Reading a nanobody interface on a HEPN domain protein

A lone tryptophan stands out among the charged and hydrophobic side chains of a helical patch on the target, a bacterial HEPN domain-containing protein. The binder is a nanobody, numbered sequentially along its chain. Every structure and outcome here is computed, and none is measured.

Target sequence: MDIQKVKNYWLEEAEDDLRVMYHLFESRDYSYALFFGHLTAEKILKALYVVRNKEHAPYSHNLERVAVLSGIELTDDMSSQLEKISRYNIESRYPDDMREFRKLCTEEFTQNEISQIEEIFKWVRSMLI

Starting nanobody: QVQLVESGGGLVRPGGSLRLSCAASGSVDNIFSLGWYRQAPGKQRELVARIILDGYKQYADSVKGRFTISRDNAKNAVYLQMNSLKPEDTAVYYCNAELYTYPPENYWGQGTQVTVSS

Co-folded model of the target and the binder:
Amino acid sequence: MDIQKVKNYWLEEAEDDLRVMYHLFESRDYSYALFFGHLTAEKILKALYVVRNKEHAPYSHNLERVAVLSGIELTDDMSSQLEKISRYNIESRYPDDMREFRKLCTEEFTQNEISQIEEIFKWVRSMLI
Amino acid sequence: QVQLVESGGGLVRPGGSLRLSCAASGSVDNIFSLGWYRQAPGKQRELVARIILDGYKQYADSVKGRFTISRDNAKNAVYLQMNSLKPEDTAVYYCNAELYTYPPENYWGQGTQVTVSS
Repeated sequence: MDIQKVKNYWLEEAEDDLRVMYHLFESRDYSYALFFGHLTAEKILKALYVVRNKEHAPYSHNLERVAVLSGIELTDDMSSQLEKISRYNIESRYPDDMREFRKLCTEEFTQNEISQIEEIFKWVRSMLI
Repeated sequence: QVQLVESGGGLVRPGGSLRLSCAASGSVDNIFSLGWYRQAPGKQRELVARIILDGYKQYADSVKGRFTISRDNAKNAVYLQMNSLKPEDTAVYYCNAELYTYPPENYWGQGTQVTVSS
């Protein structure tokens, strides 16, 4: 397995999703913006997993678990933030739950969450360099 | 460390144009975003425009359609073309670089004054 090629796949995918997140925010598609923010965080953590473990990333959408498996020592605050962002995975939501989630995603709420996703992205990216 | 040097500010009449330049040096390979903030007297520093990653551009609503941000990667420079300037654009403009770090590290230029006045 070519570790750098697999790591770059995940990193490039995370960067693509980060750009999509920004486009969706500009379009006022706030819940979908956060869904792509979740994908960004997941994929960059998987890039770190590949570098740290020298194997393909697990099929997991649990950001905390992927972070721990990648050797990150999580504080309680970091753990809470990753758990929260994991919940933005809209693929697992029922229709009624999705409607309530969309109501939660105001412009202000979404901007604050995007800021946190940017911090996670920069944080994990710094461990790849 | 990143060092940022701004130029291009000055006094201009309403409706005029200015072009700001910022040259980045040092650890430039670790830059997540490069752009411009401004601070008017008595106000908080606010984002004007930034370029993220490999070219994604963001603008404050108040400057969309009037300001254009661009980057020269070979020179590690970022530019802000400011057209149709208004008195409310009067501020000190700061170049900013945000790095891939945790906690986030920001580097700022010294600032360049832009004054839009009759």

Each round tries one replacement in the nanobody and compares it with the running best.

Q: Round 1 is Asp54Arg, in CDR2, where the aspartate has no steady contact with the target. True or false: the replacement weakens binding.

A: True, predicted binding is weaker. The arginine finds no partner either, while the binder's Leu53 gains contact with target Glu15. These contacts do not explain the decline.

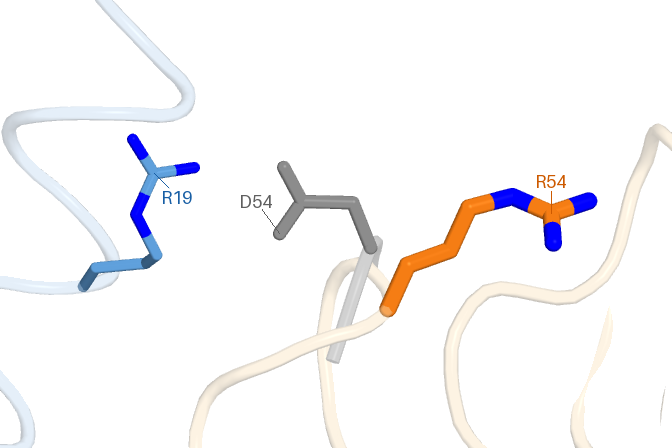
Asp54Arg near target Arg19, with the old side chain gray, the new one orange and target residues blue. In every panel, a dashed line is a polar contact in that particular model; the discussion ignores those that don't recur across predictions.

Q: Round 2 is Leu53Ala. This CDR2 leucine rests against target Leu18 and Phe121. Is the variant worth synthesizing for tighter binding?

A: No, it is predicted to bind far worse, and the complex can no longer be modelled with confidence. A methyl group is probably too small to cover this hydrophobic spot.

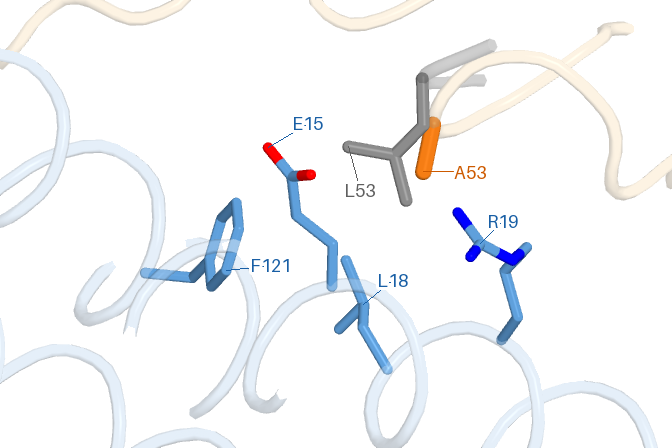
Leu53Ala with target Glu15, Leu18, Arg19 and Phe121.

Q: Round 3 is Tyr56Phe. The CDR2 tyrosine lies against target Arg19, Tyr22 and His23 and hydrogen-bonds to Glu26. Would the replacement compromise the binder's hold?

A: Yes, the predicted hold loosens. Phenylalanine keeps only Tyr22 and His23. Smaller and without a polar group, it may suit this partly polar surface less well.

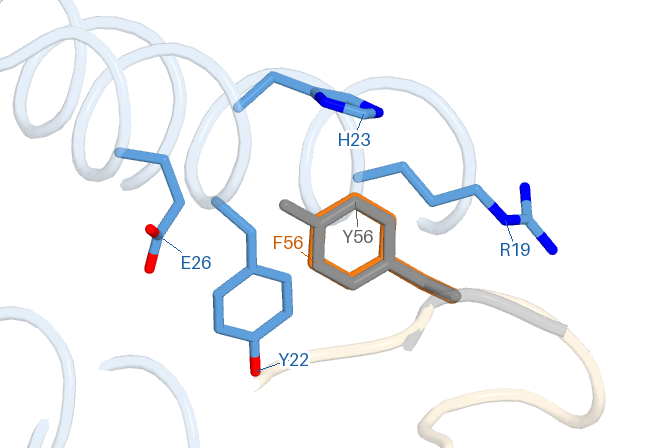
Tyr56Phe with target Arg19, Tyr22, His23 and Glu26.

Q: Round 4 is Leu53Lys, replacing the leucine that meets target Leu18 and Phe121. Will the target be bound less tightly?

A: Yes, far less tightly in the prediction, which yields no reliable arrangement of the complex. Burying a charge against hydrophobic side chains is probably costly.

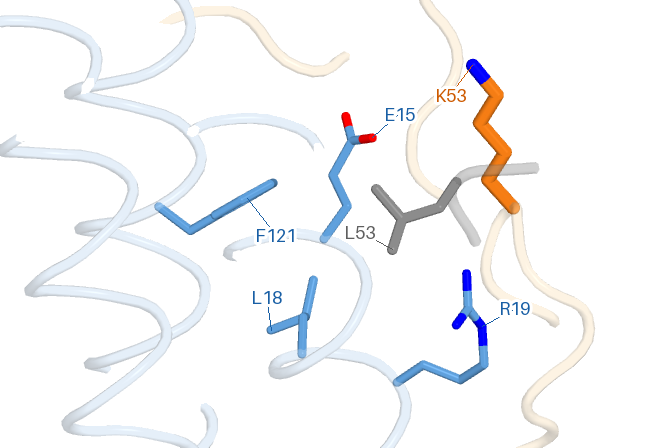
Leu53Lys with target Glu15, Leu18, Arg19 and Phe121.

Q: Round 5 is Thr101Ser. This CDR3 threonine only grazes target Lys122, Trp123 and Ser126. Does the replacement sacrifice binding strength?

A: No, predicted strength improves, and Ser101 joins the running best. Serine brushes the same residues, and the binder's Leu53 picks up target Glu15. That contact also appeared in round 1, so the cause of the gain is unclear.

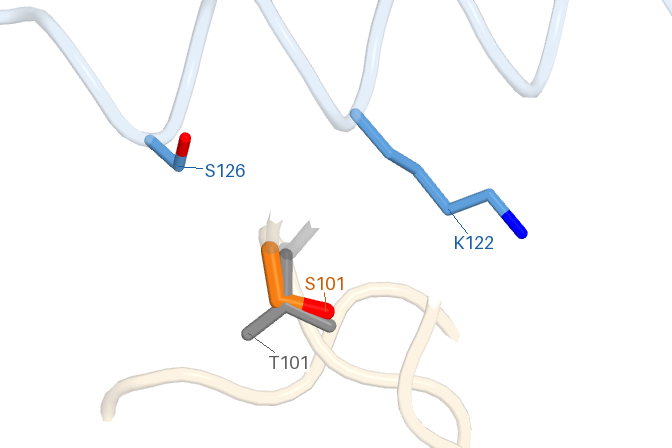
Thr101Ser with target Lys122 and Ser126.

Q: Round 6 is Lys57Leu, at a CDR2 position with no lasting target contact. True or false: the replacement weakens binding.

A: False; predicted binding barely shifts, and Lys57 stays. Leucine just skims target Glu26, probably too lightly to matter.

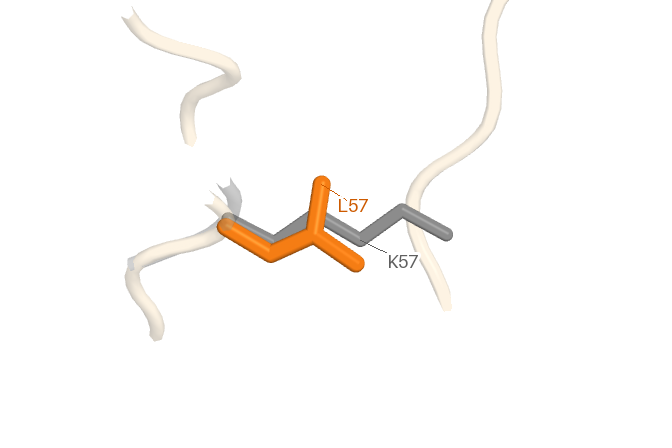
Lys57Leu, with no target residue close enough to be drawn.

Q: Round 7 is Glu98Asp. The CDR3 glutamate forms a salt bridge with target Lys122 but sits near the like-charged target Glu118. Is this variant worth making?

A: Yes, it is predicted to bind better, and Asp98 is carried forward. Aspartate keeps the bridge, remains near Glu118 and also nestles against Lys122. The shorter side chain may hold its charge in a snugger fit with the lysine.

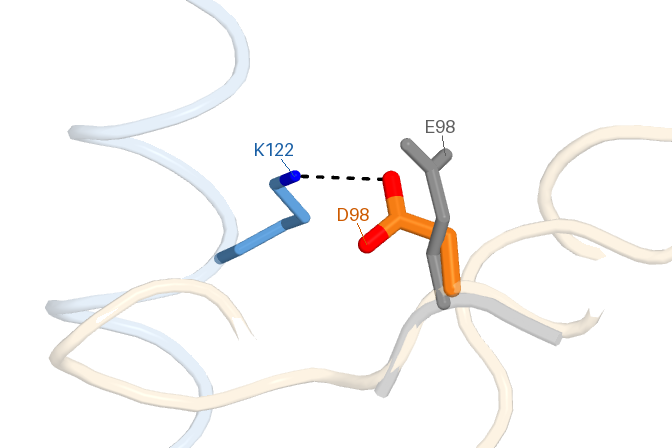
Glu98Asp with target Lys122.

Q: Round 8 is Tyr56Glu. In the running best, the tyrosine lies against target Arg19, Tyr22 and His23. Would the replacement compromise the hold?

A: Yes, the modelled hold weakens. Glutamate touches Arg19 and His23 and hydrogen-bonds to the latter, but loses Tyr22. A polar bond apparently cannot make up for a broad aromatic face.

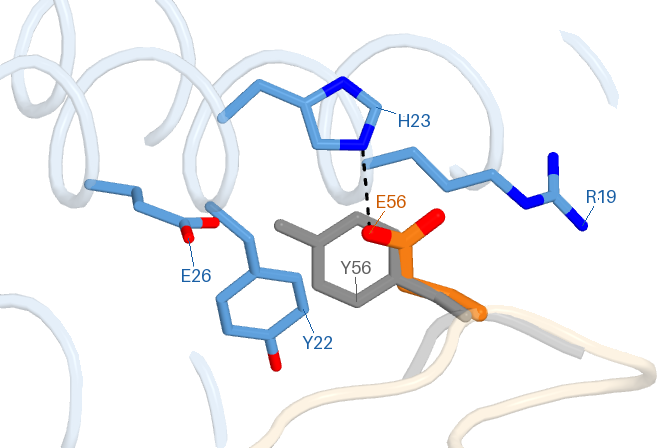
Tyr56Glu with target Arg19, Tyr22, His23 and Glu26.

Q: Round 9 returns to Asp54Arg, with the aspartate now forming a salt bridge to target Arg19. Will the target be bound less tightly?

A: No, about equally tightly by prediction, and Asp54 stays. Arginine loses the bridge and makes no steady contact, which suggests the bridge contributes little. The contacts do not explain why the result differs from round 1.

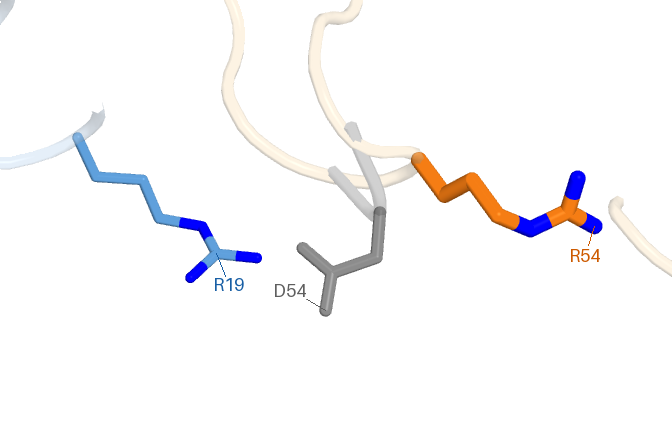
Asp54Arg with target Arg19.

Q: Round 10 is Asp98Asn. The aspartate sits against target Lys122 in a salt bridge, close to target Glu118. Does the replacement sacrifice strength?

A: Yes, predicted strength falls. Asparagine still touches Lys122, but a hydrogen bond replaces the bridge. With side-chain size nearly unchanged, attraction to Lys122 seems to outweigh any repulsion from Glu118.

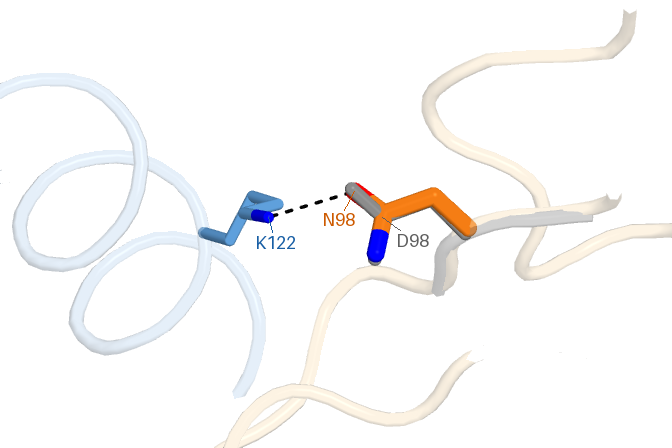
Asp98Asn with target Lys122.

Q: Round 11 revisits Leu53Lys, with the leucine now contacting target Glu15, Leu18, Arg19 and Phe121. True or false: the replacement weakens binding.

A: True, predicted binding is far weaker. Lysine loses all those contacts and ends up near the positive charge of target Arg125. Lost hydrophobic packing is the likely cause, as with alanine, and repulsion may add to it.

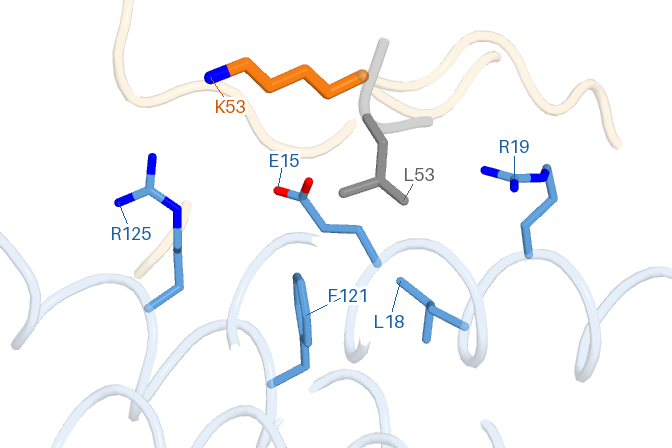
Leu53Lys with target Glu15, Leu18, Arg19, Phe121 and Arg125.

Q: Round 12 is Gly55Asp, where the CDR2 glycine makes no steady contact with the target. Is the variant worth synthesizing?

A: Yes, tighter binding is predicted, and Asp55 enters the running best. It forms a salt bridge with target Arg19, while the binder's Tyr56 settles against target Glu26. A well-placed counter-charge for the arginine plausibly accounts for the gain.

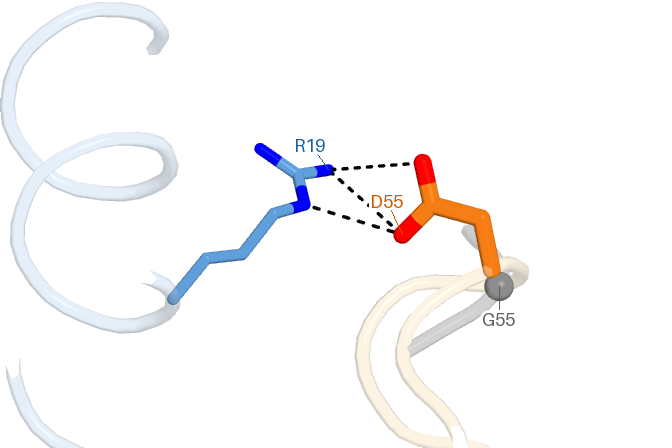
Gly55Asp with target Arg19.

Q: Round 13 is Tyr56Trp. The tyrosine now touches target Arg19, Tyr22, His23 and Glu26, hydrogen-bonding to Glu26 and the His23 backbone. Would the replacement compromise the hold?

A: Unlikely; the predicted hold stays about the same, and Tyr56 is kept. Tryptophan contacts only Tyr22 and His23, much as phenylalanine did. Its larger ring may compensate, so the tyrosine's hydrogen bonds do not appear indispensable.

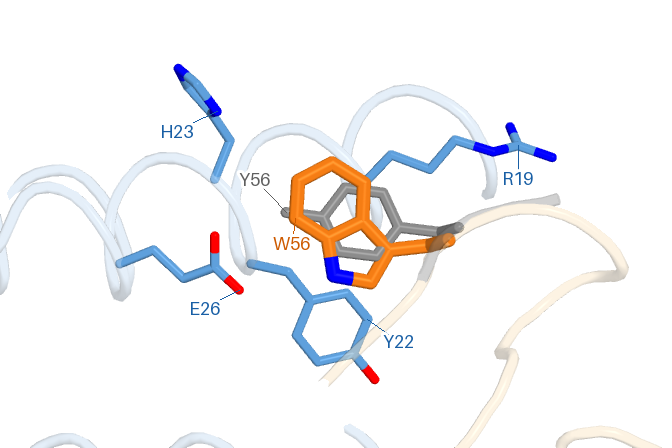
Tyr56Trp with target Arg19, Tyr22, His23 and Glu26.

Q: Round 14 is Asn106Glu, at a CDR3 position with no consistent target contact. Will the target be bound less tightly?

A: No, the computed binding is about equal, and Asn106 stays. Glutamate also fails to engage the target, so its charge probably has little to act on.

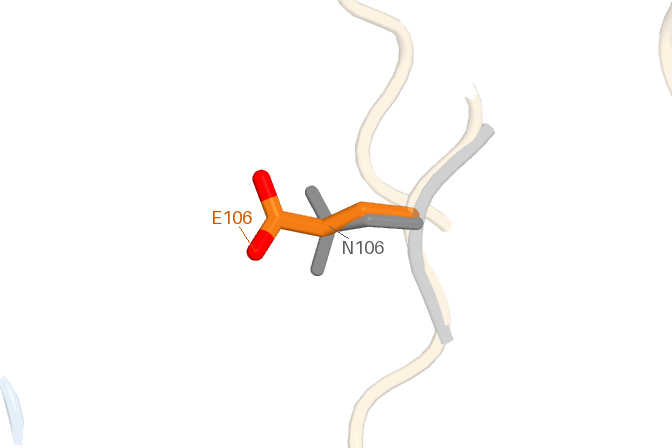
Asn106Glu, with no target residue close enough to be drawn.

Q: Round 15 is Tyr100Met. This CDR3 tyrosine presses against target Phe121, Lys122 and Arg125. Does the replacement sacrifice strength?

A: Yes, predicted strength drops. Methionine keeps Lys122 and Arg125 but loses Phe121, and the binder's Leu53 loses target Arg19. A flexible chain probably covers this surface less well than a flat ring.

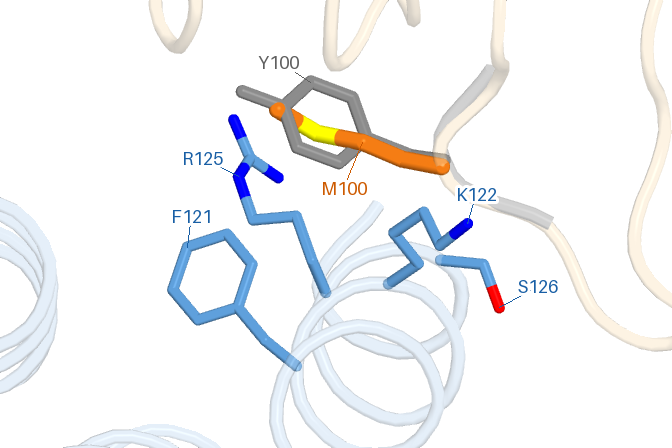
Tyr100Met with target Phe121, Lys122, Arg125 and Ser126.

Q: Round 16 is Tyr102Phe. The CDR3 tyrosine leans on target Met78 and Trp123, the site's tryptophan. True or false: the replacement weakens binding.

A: False; predicted binding hardly moves, and Tyr102 stays. Phenylalanine keeps both partners, and the binder's Tyr100 adds contact with target Ser126. The hydroxyl seems unnecessary against these largely nonpolar side chains.

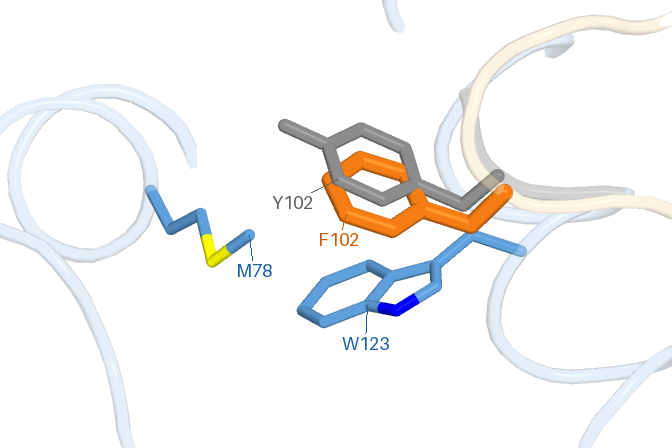
Tyr102Phe with target Met78 and Trp123.

The best design overall comes from round 12 and carries Gly55Asp, Glu98Asp and Thr101Ser. It is predicted to bind far better than the starting nanobody, with a confidently modelled interface.

Final nanobody: QVQLVESGGGLVRPGGSLRLSCAASGSVDNIFSLGWYRQAPGKQRELVARIILDDYKQYADSVKGRFTISRDNAKNAVYLQMNSLKPEDTAVYYCNADLYSYPPENYWGQGTQVTVSS

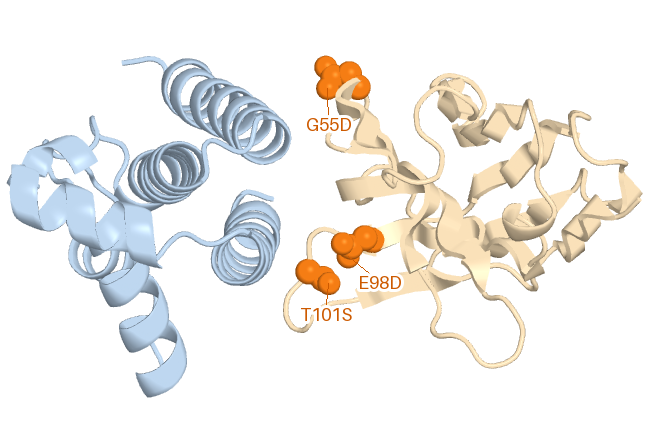
The whole final complex, with the target pale blue, the binder pale orange and the side chains that differ from the start as orange spheres.

For this target, the predictions favor hydrophobic packing flanked by well-placed acids. On the binder, that means leucine at 53 against target Leu18 and Phe121, and tyrosine at 100 over Phe121, Lys122 and Arg125. Position 56 takes tyrosine or tryptophan against target Tyr22 and His23, and position 102 takes tyrosine or phenylalanine against Met78 and Trp123. Aspartates at 55 and 98 pair with target Arg19 and Lys122, and serine is preferred to threonine at 101 for unclear reasons. The binder's Phe32, Arg50, Ile52 and Pro104 also contact the target but are untested.

The predictions argue most strongly against alanine or lysine at 53. They also disfavor phenylalanine or glutamate at 56, methionine at 100 and loss of the charge at 98. Arginine at 54 offers no predicted benefit, and the replacements tried at 57 and 106 make little difference.